# A nanobody against a DUF2116 zinc-ribbon protein

The surface covered by this nanobody was a patch of strands and loops in the C-terminal half of a DUF2116 family Zn-ribbon domain-containing protein from Crocinitomicaceae. Every structure and every gain, loss or tie described here was computed, not measured.

Target sequence: MKAVICENCKEEFKGRSNKKFCSSSCKNQFHNQRNKEKNALFTALNRQLQRNYSVLNQTFDIYRSSPVKLEILEKQGFSTDYHTHNFNAPDGSRYVMIYDLGYKHAFDNQVQIVQMEVELN

Starting nanobody: QVQLQESGGGLVQAGGSLRLSCAASGRTSSDYITGWFRQAPGKEREFVAAVRGSGESLYNADSVKGRFTISRDNAKNTVSLQMNSLKPEDTAVYYCAAERRSSDDNRLKLYWGQGTQVTVSS

Here is the predicted structure of the unmutated complex.
């Protein structure tokens, strides 16, 4: 048996010269990492949704029902390209939702933030 | 606490009519807005029509404009949806919803009924 370098952990191990991984764990980790790289856009989308939610939550805590300039949200990393769904409220307002927080467009490039009350048990 | 109960669903031939009712019980007030939504299999729930507590109609979805009429009976605390000229694409579960909005911010409390099935056959 020869000393070989694991392609995943880069540690030396003893094995056949054509063996690429020191363990099944390292083999699985290597292939999982390559799959992650293939899905980088999906990962970035999820991170942007989380940022959008945090920005809406902080802004809502300050402004409540008052309109706020969209640029204030954008300065904090908010992107209007990412949301979870749309919601038509019974009053006819149309909201762009990120989980239980959302916003609607108002004039002068402002938005109004809404929070849906959720009953948790 | 508000409870909503829909009634009036069923099977009807295309071109026919149905009248849905939504009865509210519990605490209600004139500042509640009540609306109808529908959900067809495999599709997202969509807005149909809404009415203010005053009885003033807010608007109807384009897909039902001229065919559906929403009305409110404040004495009975009921909201009705008159559905005329029904089409197979109107087949869905119809939900009544009521909205209470806090006066200080945009925190919405929604109340949903259990839904009533409307099936329009050709």
């Amino acid at each position: 048996m020869k000393a070989v370098i694991c392609e995943n952990c880069k540690e030396e191990f003893k094995g056949r010269s054509n063996k690429k991984f020191c363990s099944s764990s390292c083999k699985n980790q290597f292939h999982n990492q390559r799959n992650k790289e293939k899905n980088a856009l999906f990962t970035a989308l999820n991170r942007q949704l989380q940022r959008n939610y945090s920005v809406l939550n902080q802004t809502f805590d300050i402004y409540r029902s008052s309109p706020v300039k969209l640029e204030i949200l954008e300065k904090q990393g908010f992107s209007t390209d990412y949301h979870t769904h749309n919601f038509n409220a019974p009053d006819g307002s149309r909201y762009v939702m990120i989980y239980d927080l959302g916003y609607k467009h108002a004039f002068d490039n402002q938005v109004q933030i809404v929070q849906m009350e959720v009953e948790l048990n | 606490q508000v409870q909503l109960q829909e009634s009036g669903g069923g099977l009807v031939q295309a071109g026919g009519s149905l009248r849905l009712s939504c009865a509210a019980s519990g605490r209600t007030s004139s500042d509640y807005i009540t609306g109808w939504f529908r959900q067809a299999p495999g599709k997202e729930r969509e807005f149909v029509a809404a009415v203010r507590g005053s009885g003033e109609s807010l608007y109807n979805a384009d897909s039902v404009k001229g065919r559906f009429t929403i009305s409110r009976d404040n004495a009975k605390n009921t909201v009705s949806l008159q559905m005329n000229s029904l089409k197979p694409e109107d087949t869905a579960v119809y939900y009544c919803a009521a909205e209470r909005r806090s006066s200080d911010d945009n925190r919405l409390k929604l109340y949903w009924g259990q839904g009533t099935q409307v099936t329009v056959s050709s």

Numbering ran sequentially along each chain, without an antibody scheme, and residues not marked as the target's belonged to the nanobody. Each mutant was compared with the working design, the best one up to that point. The starting design had no reliable docked position, so its contacts were unknown.

## The CDR loops

The first mutant paired I33T in CDR1 with E99M in CDR3. It left predicted binding about the same, and the complex remained unresolved.

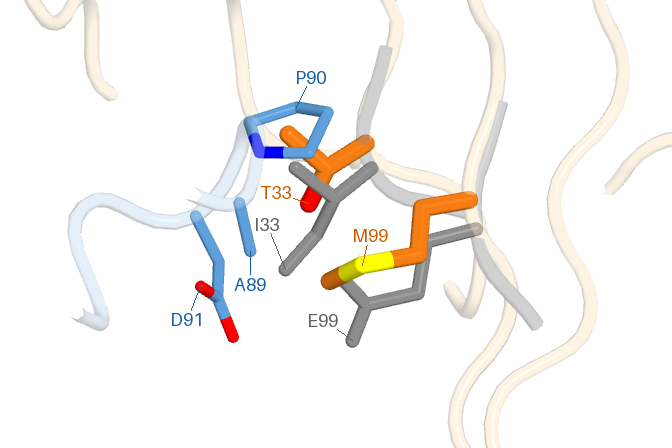
I33T and E99M with target A89, P90 and D91, showing old side chains in gray, new ones in orange and target residues in blue. Dashes in these pictures mark polar contacts in a single prediction; the description keeps to bonds found in a majority of the models.

E99Q alone removed a negative charge while preserving side-chain size. The computed result was a tie, again without a credible placement.

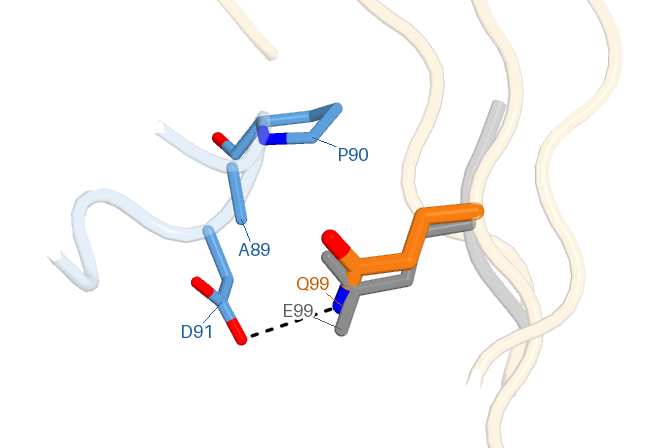
E99Q with target A89, P90 and D91.

L108I moved a side-chain branch closer to the CDR3 backbone. Benchmarked against the working design, it ranked lower for predicted binding, with no dependable structure to explain why.

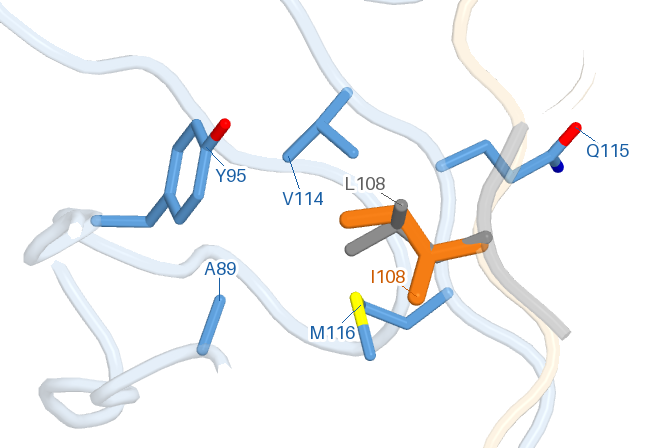
L108I with target Y95, V114 and M116.

K109Y exchanged a positive charge in CDR3 for an aromatic ring. It hurt predicted binding, and the nanobody's position stayed uncertain.

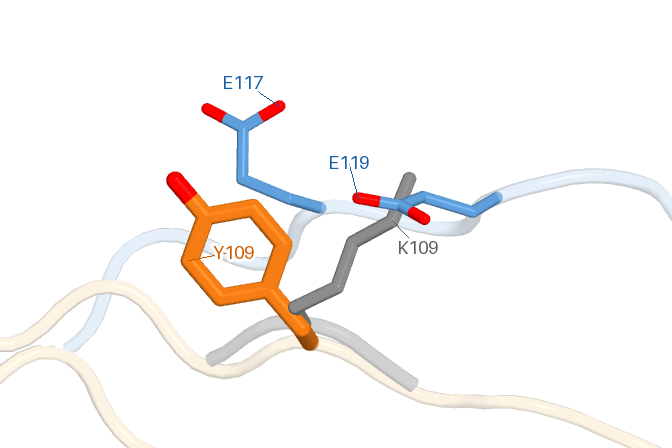
K109Y with target E117 and E119.

The next mutant combined A50I, L58F and Y59R in CDR2 with L108I. The computed result was worse, and no contacts could be assigned.

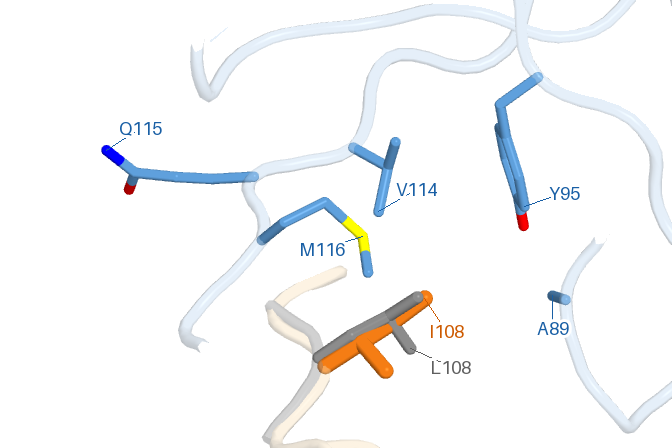
L108I from the combined mutant, with target Y95, V114 and M116.

N106Y replaced a small CDR3 amide with a large ring. It ranked below the working design in the predictions and yielded no trustworthy complex, so the starting sequence stayed in place.

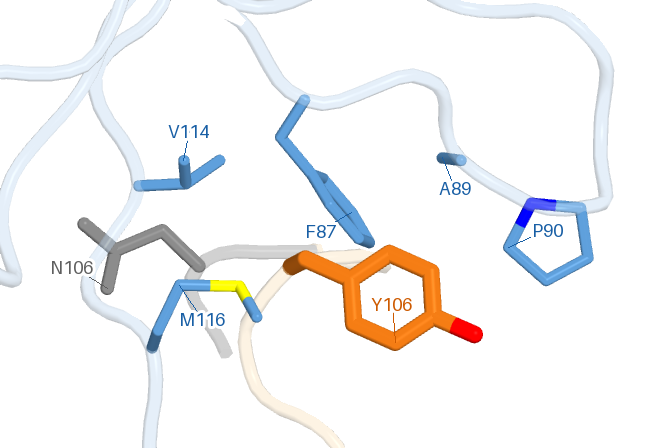
N106Y with target F87, P90, V114 and M116, the old binder overlaid on the new pose.

E99Q, R101T, L108V and K109Y together removed three charges from CDR3 and shortened a hydrophobic side chain. The set helped predicted binding and became the working design, now with a defined position. Q99 lay against target P90 and D91, hydrogen-bonding to the aspartate's side chain and backbone, where glutamate would probably have been repelled. T101 grazed target D91, and Y109 rested on target E117. V108 contacted target V114 and M116 and formed backbone-to-backbone hydrogen bonds with target Q115 and E117, like an added β-strand. Since E99Q alone had tied and K109Y alone had lost, the gain could be credited only to the combination.

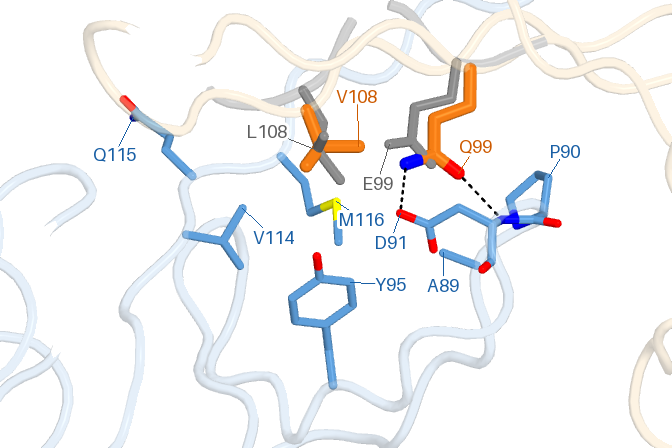
E99Q and L108V with target P90, D91, V114 and M116.

## The target's last strand and the loop at its P90

T101S, D104N, D105E and L110R came next. T101 had brushed target D91, and both aspartates had lightly touched target R64 and S65, with D105 also reaching target F60. L110 had nestled against target F87, P90 and V118 while pairing its backbone with target E117 and E119. The computed result was far worse, and the defined position was lost. A charge on that hydrophobic patch was a plausible cause, though it was not isolated.

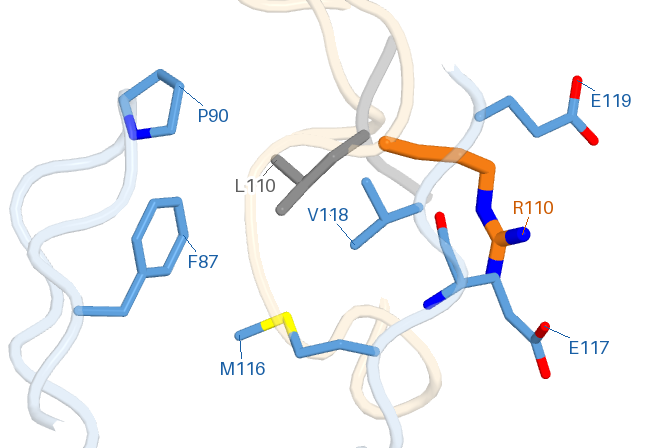
L110R with target F87, P90 and V118, the mutant overlaid on the earlier pose.

Q99W and Y111K replaced the glutamine bonded to target D91 and the tyrosine resting on target E119. Against the working design, the pair ranked far lower for predicted binding and could not be placed reliably. Tryptophan may have been unable to reproduce the amide's hydrogen bonds, but losing the tyrosine could also have mattered.

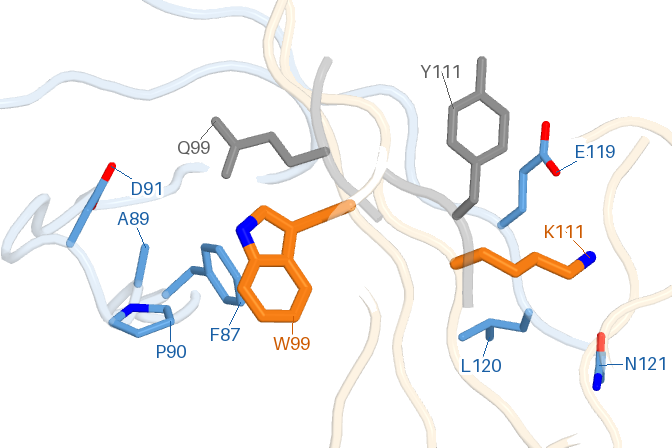
Q99W and Y111K with target P90, D91 and E119.

Y109W enlarged the ring that lay on target E117. It badly hurt predicted binding and left no convincing complex. The indole may have fitted poorly, although that modest contact did not explain so large a loss.

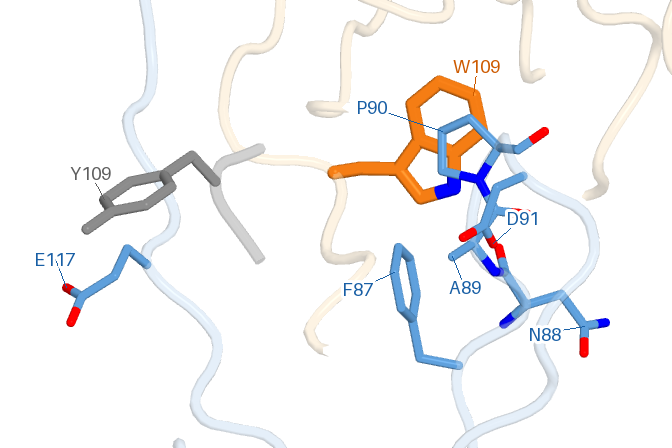
Y109W with target F87, P90 and E117, the mutant overlaid on the earlier pose.

## The target's R64 loop and its neighbors

R107I replaced an arginine that formed a salt bridge with target E117 and both touched and hydrogen-bonded to target Q115, while sitting near the like charge of target R64. The computed result was far better, and the edit was kept. I107 leaned on target E117, and N106 gained a backbone-to-backbone hydrogen bond with target Q115. Relief of repulsion, together with isoleucine's preference for strands, probably outweighed the lost salt bridge.

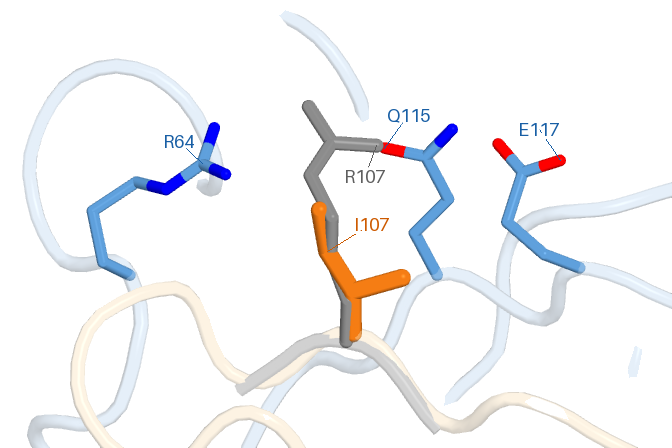
R107I with target R64, Q115 and E117.

I33V trimmed a CDR1 side chain lying on target P90 and D91, and S103T added a methyl group to a residue that skimmed target S65. This mutant ranked above the working design for predicted binding and replaced it. V33 kept the same partners, while T103 made a backbone hydrogen bond to target S65. Threonine may have steadied the loop, but the edits were not separated.

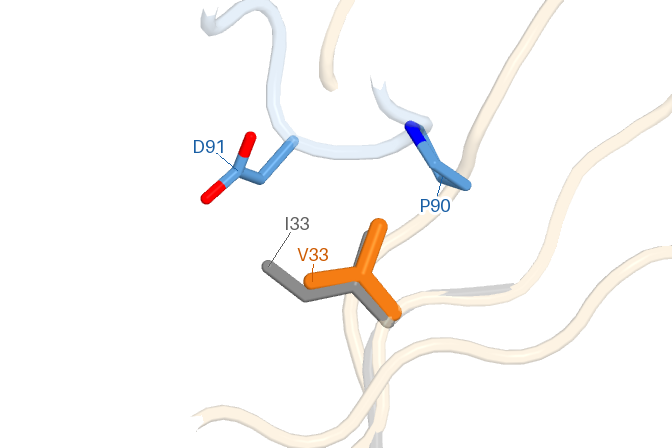
I33V with target P90 and D91.

T103H, D104H, N106T and I107W followed. T103 had bonded to target S65, D104 had grazed target R64 and S65, and I107 had rested on target E117. N106 had contacted target S65 and Q112 and hydrogen-bonded to the backbone of target I113 and Q115. The set sharply hurt predicted binding, and docking became uncertain. Added bulk or the missing asparagine amide might have been responsible.

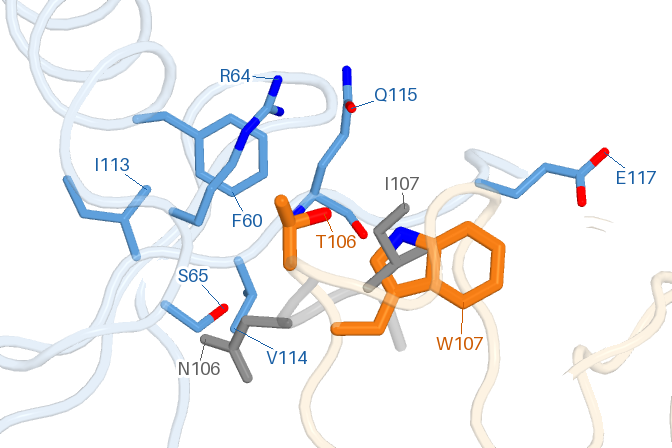
N106T and I107W with target R64, S65, I113, Q115 and E117.

## The hydrophobic patch and the strand beside it

V33Q, Y109N, L110Y and Y111T altered both CDR1 and CDR3. V33 had touched target P90 and D91, and the tyrosines target E117 and E119. L110 had covered target F87, P90, M116 and V118. The computed result was worse, and the nanobody docked differently. Q33 touched target P90 and bonded to the backbone of target N88, Y110 moved to target D91 and G92, and N109 and T111 held no lasting contacts. Losing the strand pairing at position 110 probably contributed.

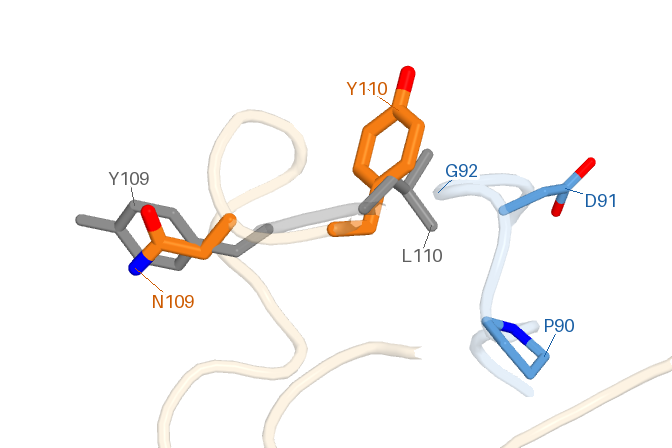
L110Y and Y109N with target P90, D91 and G92, the old binder overlaid on the new pose.

D104G, V108K, L110F and Y111F changed a light contact with target R64 and S65, the valine on target V114 and M116, the leucine on the hydrophobic patch and the tyrosine on target E119. Beside the working design, the mutant ranked far lower in the predictions and had no reliable placement. Lysine on a nonpolar surface and crowding by F110 were both possible causes.

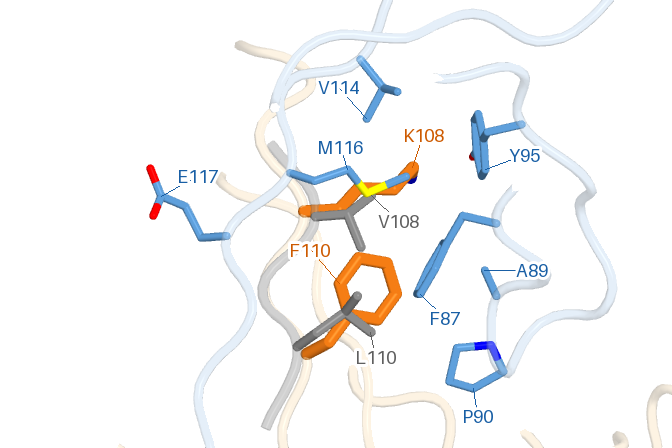
V108K and L110F with target F87, P90, V114 and M116.

L110S alone put a small polar residue in place of the leucine on target F87, P90, M116 and V118. It greatly hurt predicted binding. S110 retained the backbone bonds to target E117 and E119 but packed only against target P90. Elsewhere, F37 shifted from target F87 to A89, F47 reached target G92, and A97 met target P90 as V33 and A50 left it. Backbone pairing apparently could not make up for the lost hydrophobic packing.

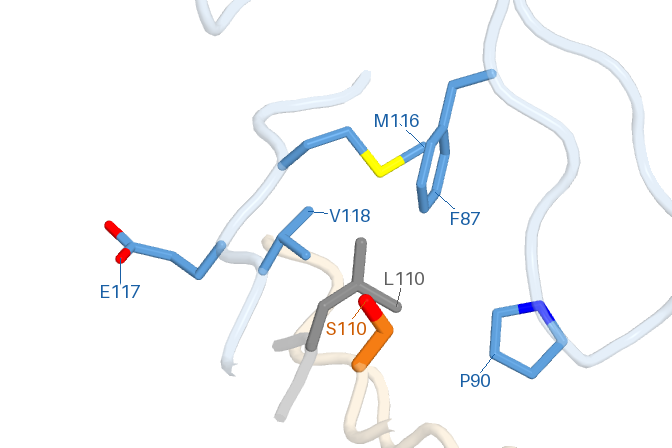
L110S with target F87, P90, M116 and V118.

T34M changed a CDR1 residue with no persistent target contact. The computed result was about equivalent, and the edit was not kept. M34 also stayed clear of the target, which probably explained the tie, although F37 lost contact with target N88.

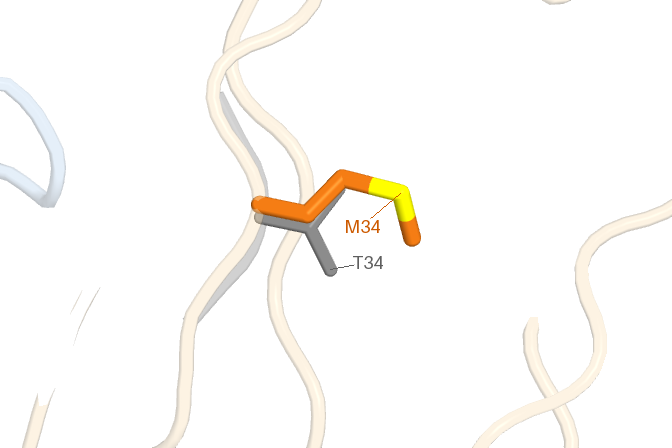
T34M, with no target residue close enough to draw.

D105T, I107R, V108I and Y109L were combined in CDR3. D105 had made a backbone hydrogen bond to target R64, V108 had sat on target V114 and M116, and I107 and Y109 had touched target E117. Against the working design, predicted binding ranked far lower, with no dependable complex. Restoring arginine probably revived the repulsion with target R64, though the other edits may have contributed.

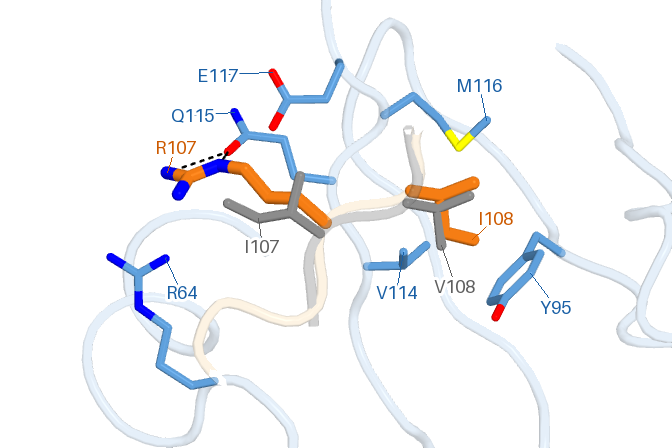
I107R and V108I with target R64, V114, M116 and E117.

## The whole interface

The best design carried I33V, E99Q, R101T, S103T, R107I, L108V and K109Y. Its predicted binding was far better than the start's, and its modelled interface was moderately confident.

Final nanobody: QVQLQESGGGLVQAGGSLRLSCAASGRTSSDYVTGWFRQAPGKEREFVAAVRGSGESLYNADSVKGRFTISRDNAKNTVSLQMNSLKPEDTAVYYCAAQRTSTDDNIVYLYWGQGTQVTVSS

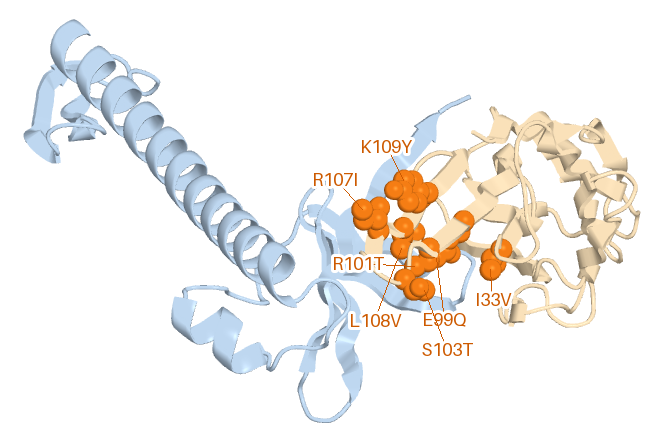
The final complex, with the target pale blue, the binder pale orange and side chains changed from the start as orange spheres.

The predictions favored a nanobody that laid a strand along target Q115 to E119, paired through the backbones of N106, V108, L110 and framework W112. The clearest side-chain preferences were leucine at 110 for the target's hydrophobic patch, uncharged isoleucine at 107 near target R64, and tyrosine over tryptophan at 109. Support was less direct for a compact valine at 108, a neutral hydrogen-bonding glutamine at 99, threonine at 103 and tyrosine at 111. V33, F37, F47 and A50 supplied nonpolar packing around target P90.

The predictions argued against a positive charge beside target R64, even with a salt bridge available, and against a small polar residue at 110. On the weaker evidence of combined edits, they also disfavored charged or bulkier side chains at 108 and 110.